# Side-chain replacements in a minibinder for a cold-shock protein

The target is a cold-shock protein from Qipengyuania, possibly a single domain of it.

Target sequence: MIHYGKVETYDSEAQQGTIQPNAGGQPLSFRRVDLQQQAGEPRCETYFGYETWTKDDGETVAVHLRQLS

Starting binder: SAKEVIKAVKKVIDSSEELSEKEKKFLFSVMKKILLNMEKNGLPVDEEEMLERLSKKKIRKIRKILRKYMDKDPKKAKNKIIDVLFSN

Computed backbone of the complex, before any changes:
Amino acid sequence: MIHYGKVETYDSEAQQGTIQPNAGGQPLSFRRVDLQQQAGEPRCETYFGYETWTKDDGETVAVHLRQLS
Amino acid sequence: SAKEVIKAVKKVIDSSEELSEKEKKFLFSVMKKILLNMEKNGLPVDEEEMLERLSKKKIRKIRKILRKYMDKDPKKAKNKIIDVLFSN
């Protein structure tokens, strides 16, 4: 299922950030390696389509992120 | 294809009684760019889904955004329009 959201934060040293789902709820973490077709770091306030994956500890993260805007 | 969906979206926007001609042009430019980016980046471009995102209720919300921000802060207008289009 494809979800849509907006990048809120990005930490270049950690190579990860957060995306705010457009449907609401808590921001989700994502790793730089899960951004598809991105030459550089994501800019805050840009929109992505993504899928979710729930880790063994119960945390849900964004994966397969593809830029929308 | 994104070209076919862009044509369908244009027809719906152009037929709106809620928006001025300037507002229609702005909204269409936002939608066209999104649809082309979605196709380029491998996001699904589905006509039925995109037309559902242009519901009468959402177009009224977009009209409020356009009236408030279109001339003053078009980048903010674009971002707020995307929020409305892709909300549940």
């Amino acid at each position: 299922m494809i979800h849509y959201g907006k990048v809120e934060t990005y930490d270049s040293e950690a190579q990860q950030g957060t995306i705010q789902p457009n449907a609401g709820g808590q921001p989700l973490s994502f790793r730089r390696v899960d951004l598809q077709q991105q030459a550089g770091e994501p800019r805050c306030e840009t929109y992505f389509g993504y899928e979710t994956w729930t880790k063994d500890d119960g945390e849900t993260v964004a994966v397969h992120l593809r830029q929308l805007s | 294809s994104a070209k076919e969906v862009i044509k369908a979206v244009k027809k719906v926007i152009d037929s709106s009684e809620e928006l001025s001609e300037k507002e229609k042009k702005f909204l269409f430019s936002v939608m066209k760019k999104i649809l082309l980016n979605m196709e380029k980046n491998g996001l699904p471009v589905d006509e039925e889904e995109m037309l559902e995102r242009l519901s009468k209720k959402k177009i009224r919300k977009i009209r409020k955004i356009l009236r408030k921000y279109m001339d003053k802060d078009p980048k903010k207008a674009k971002n707020k329009i995307i929020d409305v289009l892709f909300s549940n």

Every structure and binding outcome described here comes from computation, not from experiment.

## Helices facing the target's strands

Is the binder's Arg53Met variant predicted to strengthen or weaken binding to the target?

Prediction: Neither; binding stays about the same. Arg53, in helix 3, only grazes target Tyr4, and methionine makes no lasting contact, so there is probably little to lose. The starting design remains the parent, the best design so far, from which the next variant is made.

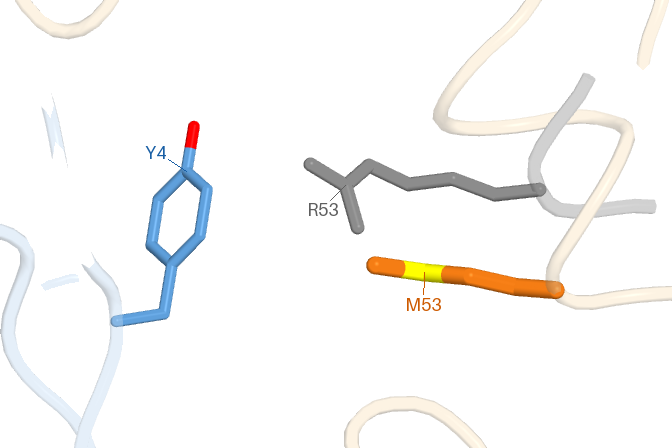
Arg53Met near target Tyr4, with the old side chain gray, the new one orange and target residues blue. These views use one predicted model apiece and draw its polar contacts as dashes; a bond that most other predictions lack is treated as absent in the text.

If you tried Ile82Thr in the binder, what outcome would you anticipate?

Prediction: Essentially no change, and the parent stays. Both side chains rest against target Tyr47 from helix 5, which suggests that this contact tolerates a smaller, more polar branched residue.

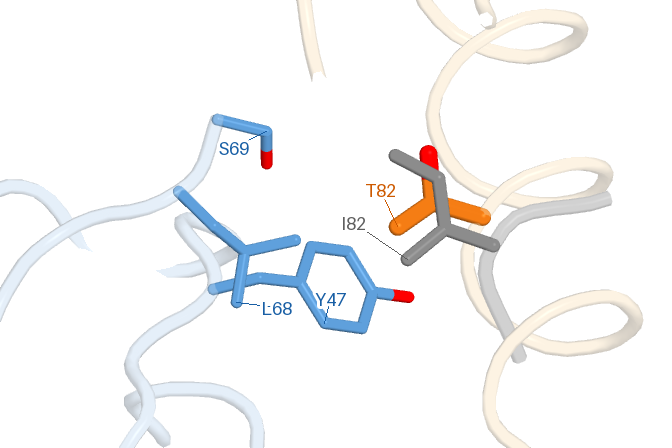
Ile82Thr with target Tyr47, Leu68 and Ser69.

Does Asn37Lys strengthen the modelled binding?

Prediction: Yes, and this variant becomes the parent. Asn37, in helix 2, hydrogen-bonds to the backbone of target Leu68. Lysine instead lies along target Gln67 and Leu68 and bonds to the backbone of Ser69. Its long, flexible stem and polar tip may suit this strand well enough to outweigh the packing lost at binder Ile34, Met38 and Asn79.

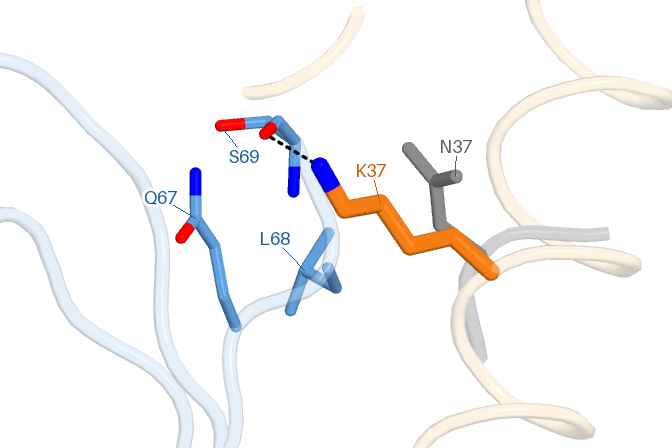
Asn37Lys with target Gln67, Leu68 and Ser69.

## The binder's loops and the patch around target Tyr47

Is Leu43Tyr/Pro44Met/Arg53Tyr predicted to strengthen or weaken binding?

Prediction: To weaken it greatly. In the parent's loop, Leu43 nestles against target Gly49, Arg66 and Leu68, and Pro44 meets target Ile2, while Arg53 is peripheral. The variant has no reliable bound arrangement. Crowding or loss of loop rigidity could be responsible, but the three replacements cannot be judged separately.

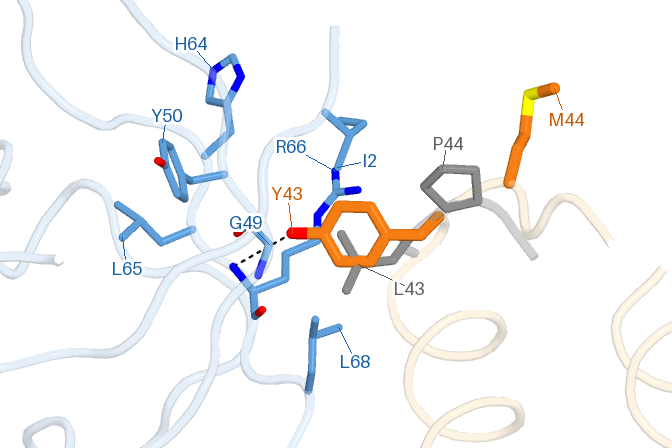
Leu43Tyr and Pro44Met with target residues including Ile2, Gly49, Arg66 and Leu68.

What would you expect Asp83Glu to do to binding?

Prediction: An improvement, which is carried forward. Glutamate keeps aspartate's salt bridge to target Lys6 and hydrogen bond to target Tyr47, and it also leans on that ring. The extra methylene may let the acid reach both partners more comfortably. Binder Met38 and Asn79 regain their packing, although Lys37 loses its hydrogen bond.

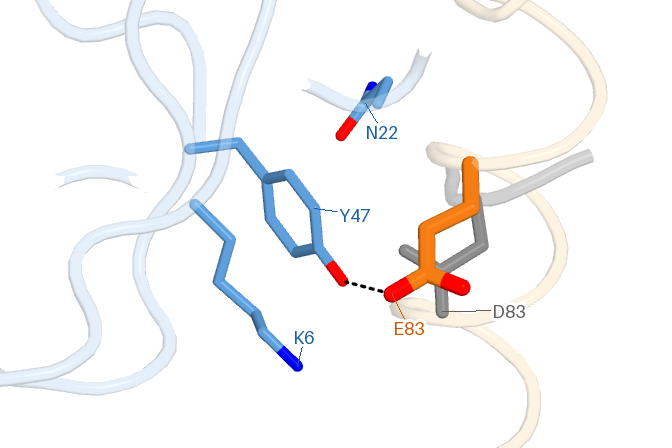
Asp83Glu with target Lys6, Asn22 and Tyr47.

Does Ser87Ile strengthen predicted binding?

Prediction: No, it stays about the same, and serine is retained. Ser87, in the binder's tail, touches target Asn22, while isoleucine also reaches Tyr4, Gly5 and Tyr47. The contacts do not explain why this wider coverage brings no gain.

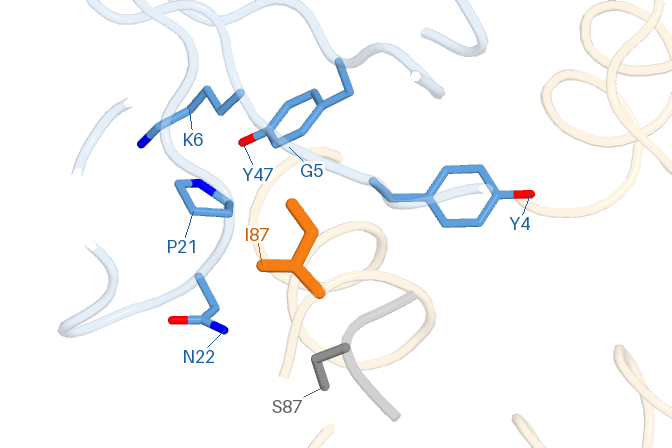
Ser87Ile with target residues including Tyr4, Gly5, Asn22 and Tyr47.

Is Asn79Leu expected to strengthen or weaken binding?

Prediction: To weaken it. Asn79, in helix 5, sits against target Tyr47 and hydrogen-bonds to it through the binder's backbone. Leucine preserves the packing, but that bond disappears, as does the one from binder Glu83 to the same tyrosine. Since leucine has the same backbone, a small shift in local geometry is a plausible cause.

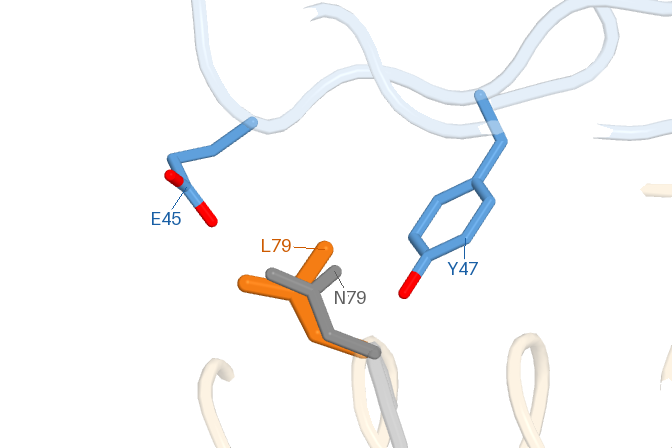
Asn79Leu with target Glu45 and Tyr47.

## Helix 2 and the surface around target Leu68

If you tried Ser29Arg, what would you anticipate for binding?

Prediction: Essentially no change, so the parent is kept. Neither residue at this helix 2 position makes steady contact with the target, and the new charge apparently finds no partner there.

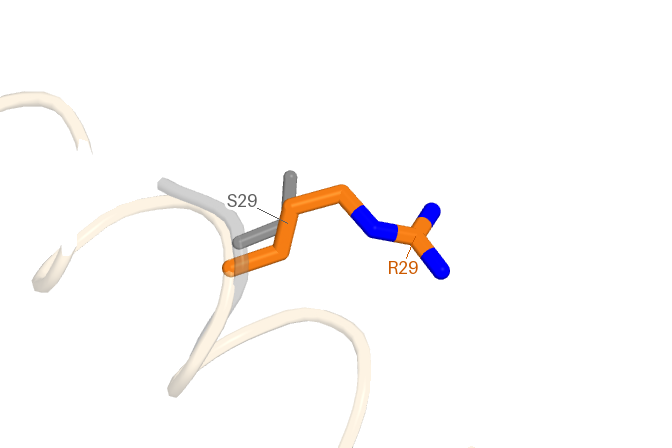
Ser29Arg, with no target residue near enough to draw.

Does Asn41Phe strengthen the computed binding?

Prediction: No, binding gets far weaker. Asn41, in helix 2, hydrogen-bonds to the backbone of target Gln67, whereas the variant cannot be placed on the target with confidence. Phenylalanine's side chain cannot make that bond and may be too bulky so close to the strand.

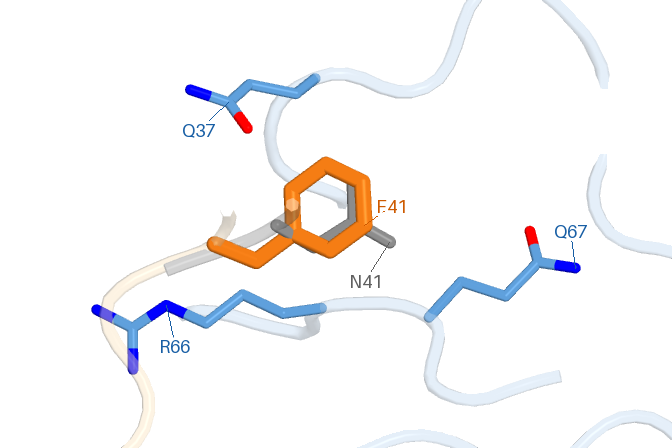
Asn41Phe with target Gln37, Arg66 and Gln67.

Is Leu43Phe predicted to strengthen or weaken binding?

Prediction: To weaken it sharply. The ring keeps leucine's contacts with target Ile2, Gly49, Arg66 and Leu68, and adds Tyr4 and Gln67. However, binder Lys37 loses touch with target Ser69, and binder Glu83 loses its bond to target Tyr47. The larger residue may gain local contact at the expense of the overall fit.

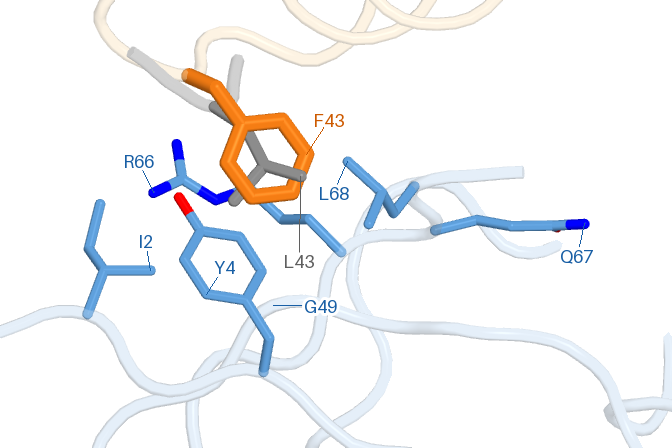
Leu43Phe with target Ile2, Tyr4, Gly49, Arg66, Gln67 and Leu68.

What outcome would you anticipate from Phe86Asn?

Prediction: A steep decline. From the binder's tail, Phe86 covers target Tyr4 and Leu68. With asparagine, the binder sits differently and this position instead makes a backbone hydrogen bond to target His3. The ring probably serves as a hydrophobic anchor that a small amide cannot replace.

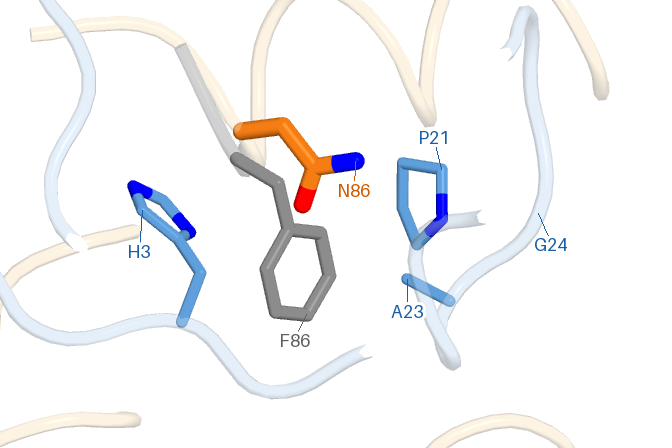
Phe86Asn, with the old binder laid onto the new pose, near target His3, Pro21, Ala23 and Gly24.

Does Lys37Trp strengthen predicted binding?

Prediction: No, it becomes much weaker. Lysine follows target Gln67, Leu68 and Ser69, but tryptophan yields no dependable complex. A broad, rigid ring may be unable to lie where the slender chain does.

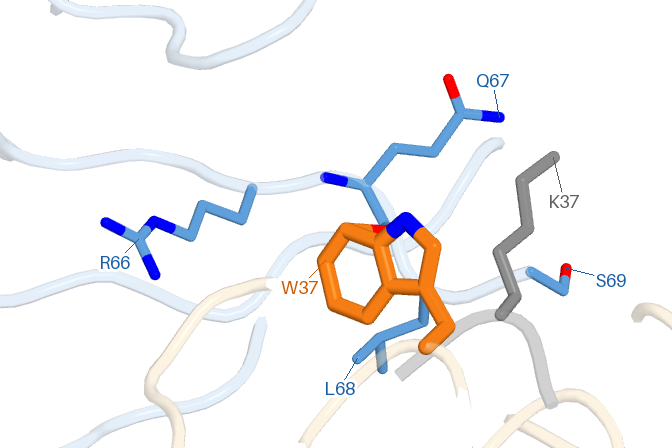
Lys37Trp with target Arg66, Gln67, Leu68 and Ser69.

## Helix 5 opposite target Lys6 and Tyr47

Is Asn79His/Glu83Asp/Ser87Ala predicted to strengthen or weaken binding?

Prediction: To weaken it. His79 only brushes target Glu45 and Tyr47, without the parent's backbone bond, and Ala87 scarcely reaches target Asn22. Asp83 keeps the polar contacts but no longer rests on target Tyr47. Undoing the earlier gain at position 83 plausibly contributes, though this variant does not isolate it.

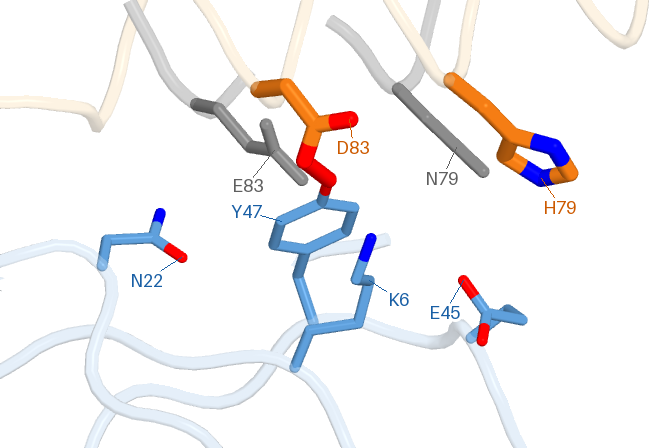
Glu83Asp and Asn79His with target Lys6, Asn22, Glu45 and Tyr47.

If you tried Lys25Asn/Lys37Asn/Glu83Asp, what would you expect?

Prediction: A large decline. Position 25, in helix 2, has no steady target contact either way. Asn37 merely skims the target strand that lysine covers. Asp83 keeps glutamate's contacts here, but binder Asn79 loses its packing against target Tyr47. Reversing both accepted replacements at once is the likeliest explanation.

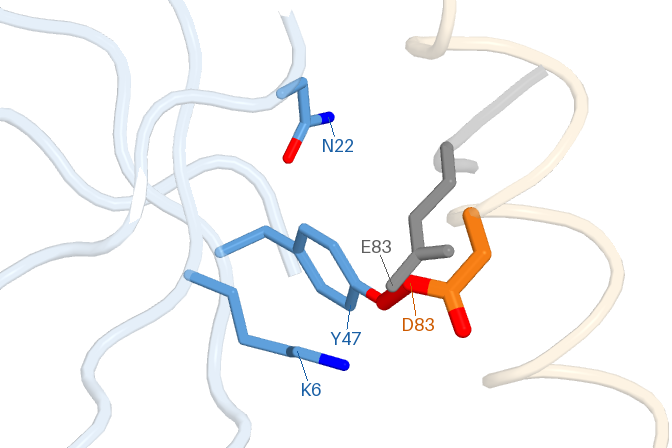
Glu83Asp with target Lys6, Asn22 and Tyr47.

Does Asn79Met strengthen the modelled binding?

Prediction: No, binding gets weaker. Methionine lies against target Glu45, giving up the parent's contacts with target Tyr47, and binder Glu83 also loses its hydrogen bond to that tyrosine. As with leucine, an aliphatic side chain here seems to disturb the neighbouring polar contacts.

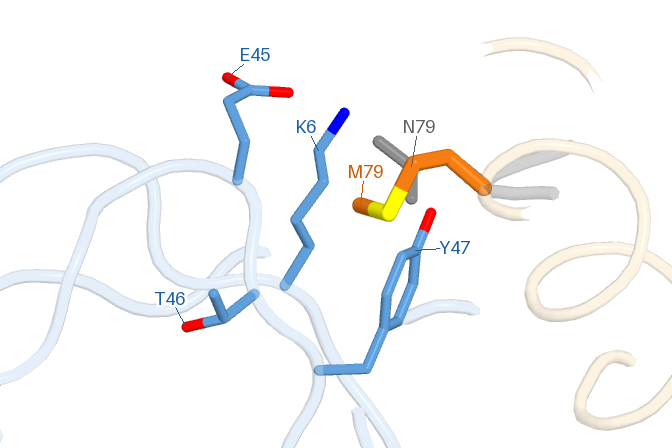
Asn79Met with target Lys6, Glu45, Thr46 and Tyr47.

Is Arg53Gln/Lys57Glu/Asn79His predicted to strengthen or weaken binding?

Prediction: To strengthen it, and all three replacements pass into the parent. Gln53 gives up arginine's glancing touch on target Tyr4, and position 57, in helix 4, has no steady contact before or after. His79 rests on target Tyr47 without the former backbone bond, while binder Asn88 gains a backbone-to-backbone hydrogen bond with target Tyr4. That bond may help, but no single replacement can take the credit, especially as His79 also occurs in a variant that fares worse.

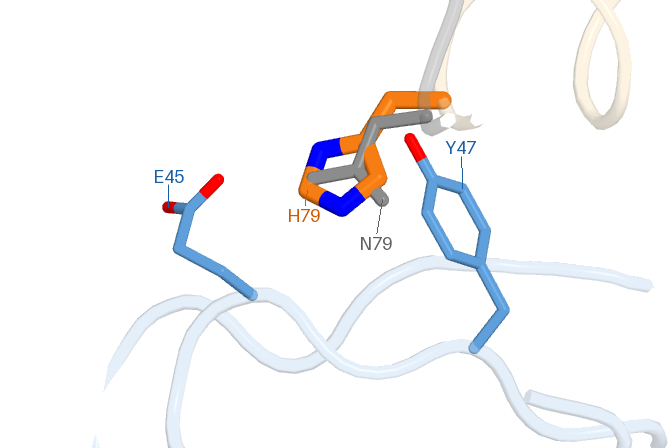
Asn79His with target Glu45 and Tyr47.

## Helix 2 and its adjoining loop

What would you anticipate for binding with Ile34Phe?

Prediction: A severe decline. Ile34 meets target Leu68 from helix 2, and with phenylalanine no trustworthy bound structure emerges. Both residues are hydrophobic, so size or shape is the probable difficulty.

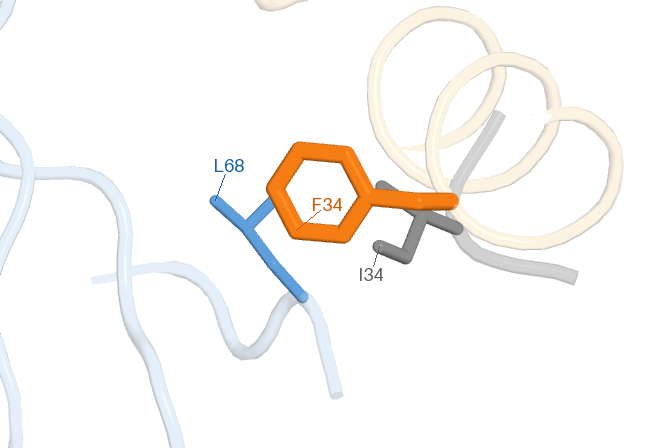
Ile34Phe with target Leu68.

Does Ile34Phe/Lys37Arg/Leu43Asn strengthen predicted binding?

Prediction: No, it gets far weaker. All three parent residues touch target Leu68, and the variant's placement is uncertain. Asn43 removes a hydrophobic side chain, but Ile34Phe alone already causes a large decline, so little can be concluded about the other two replacements.

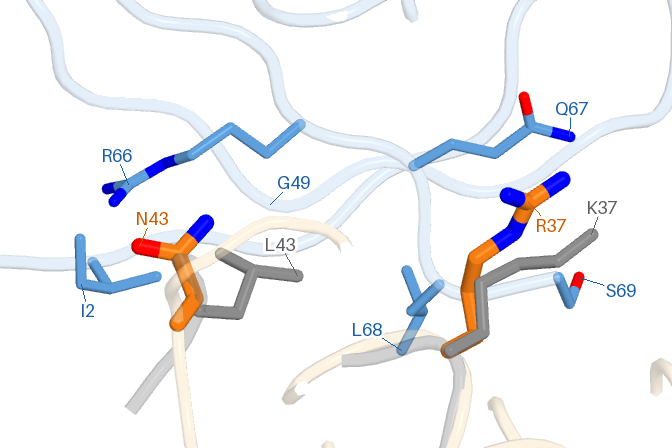
Leu43Asn and Lys37Arg, with the variant laid onto the earlier design's pose, near target Ile2, Gly49 and Arg66 through Ser69.

Is Pro44Phe expected to strengthen or weaken binding?

Prediction: To weaken it greatly, leaving the parent unchanged. Pro44 sits against target Ile2, while the variant finds no convincing position on the target. Proline's restricted backbone may shape the loop that presents binder Gly42 and Leu43, or phenylalanine may simply be too large.

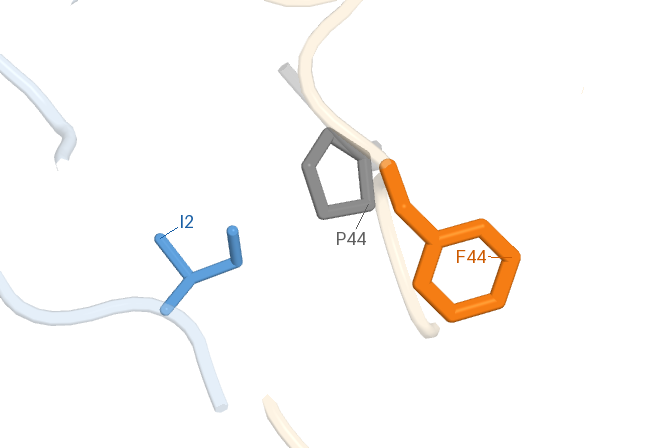
Pro44Phe with target Ile2.

## The whole interface

The best design overall is Asn37Lys/Arg53Gln/Lys57Glu/Asn79His/Asp83Glu. It is predicted to bind far better than the starting design, with a confidently modelled interface.

Final binder: SAKEVIKAVKKVIDSSEELSEKEKKFLFSVMKKILLKMEKNGLPVDEEEMLEQLSKEKIRKIRKILRKYMDKDPKKAKHKIIEVLFSN

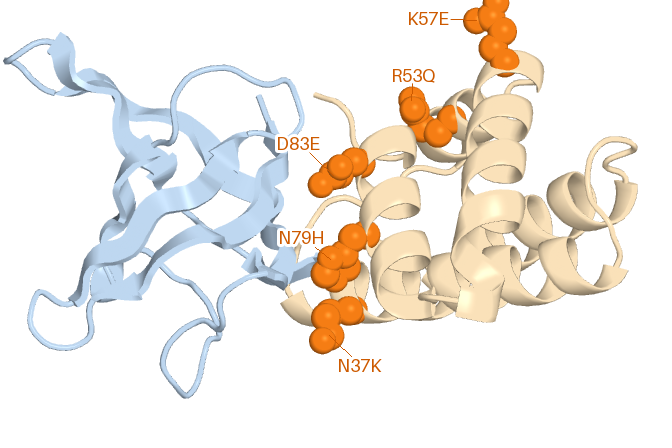
The final complex, with the target pale blue, the binder pale orange and side chains that differ from the start as orange spheres.

The predictions favor a closely fitted hydrophobic cover for target Leu68 and the nearby Ile2 and Tyr4. The binder supplies it with aliphatic Ile34, Met38 and Leu43, compact Pro44 and aromatic Phe86. Along target Arg66 to Ser69, they favor a long, flexible lysine at binder position 37 and a small hydrogen-bonding amide at 41, beside the backbone bond from Gly42.

At target Tyr47, the preferred binder residue at 83 is glutamate, which packs against and hydrogen-bonds to the tyrosine, although its earlier salt bridge to target Lys6 is absent from the final model. Position 82 accepts isoleucine or threonine. Position 79 does better with asparagine than with leucine or methionine, and histidine is supported there only alongside Gln53 and Glu57, in the design where binder Asn88 pairs with the backbone of target Tyr4.

The predictions disfavor the aromatic replacements tried at binder positions 34, 37, 41, 43 and 44, and the exchange of the ring at 86 for a small polar group. They favor side chains that fit the existing surface and preserve its hydrogen bonds over those that simply touch more of the target.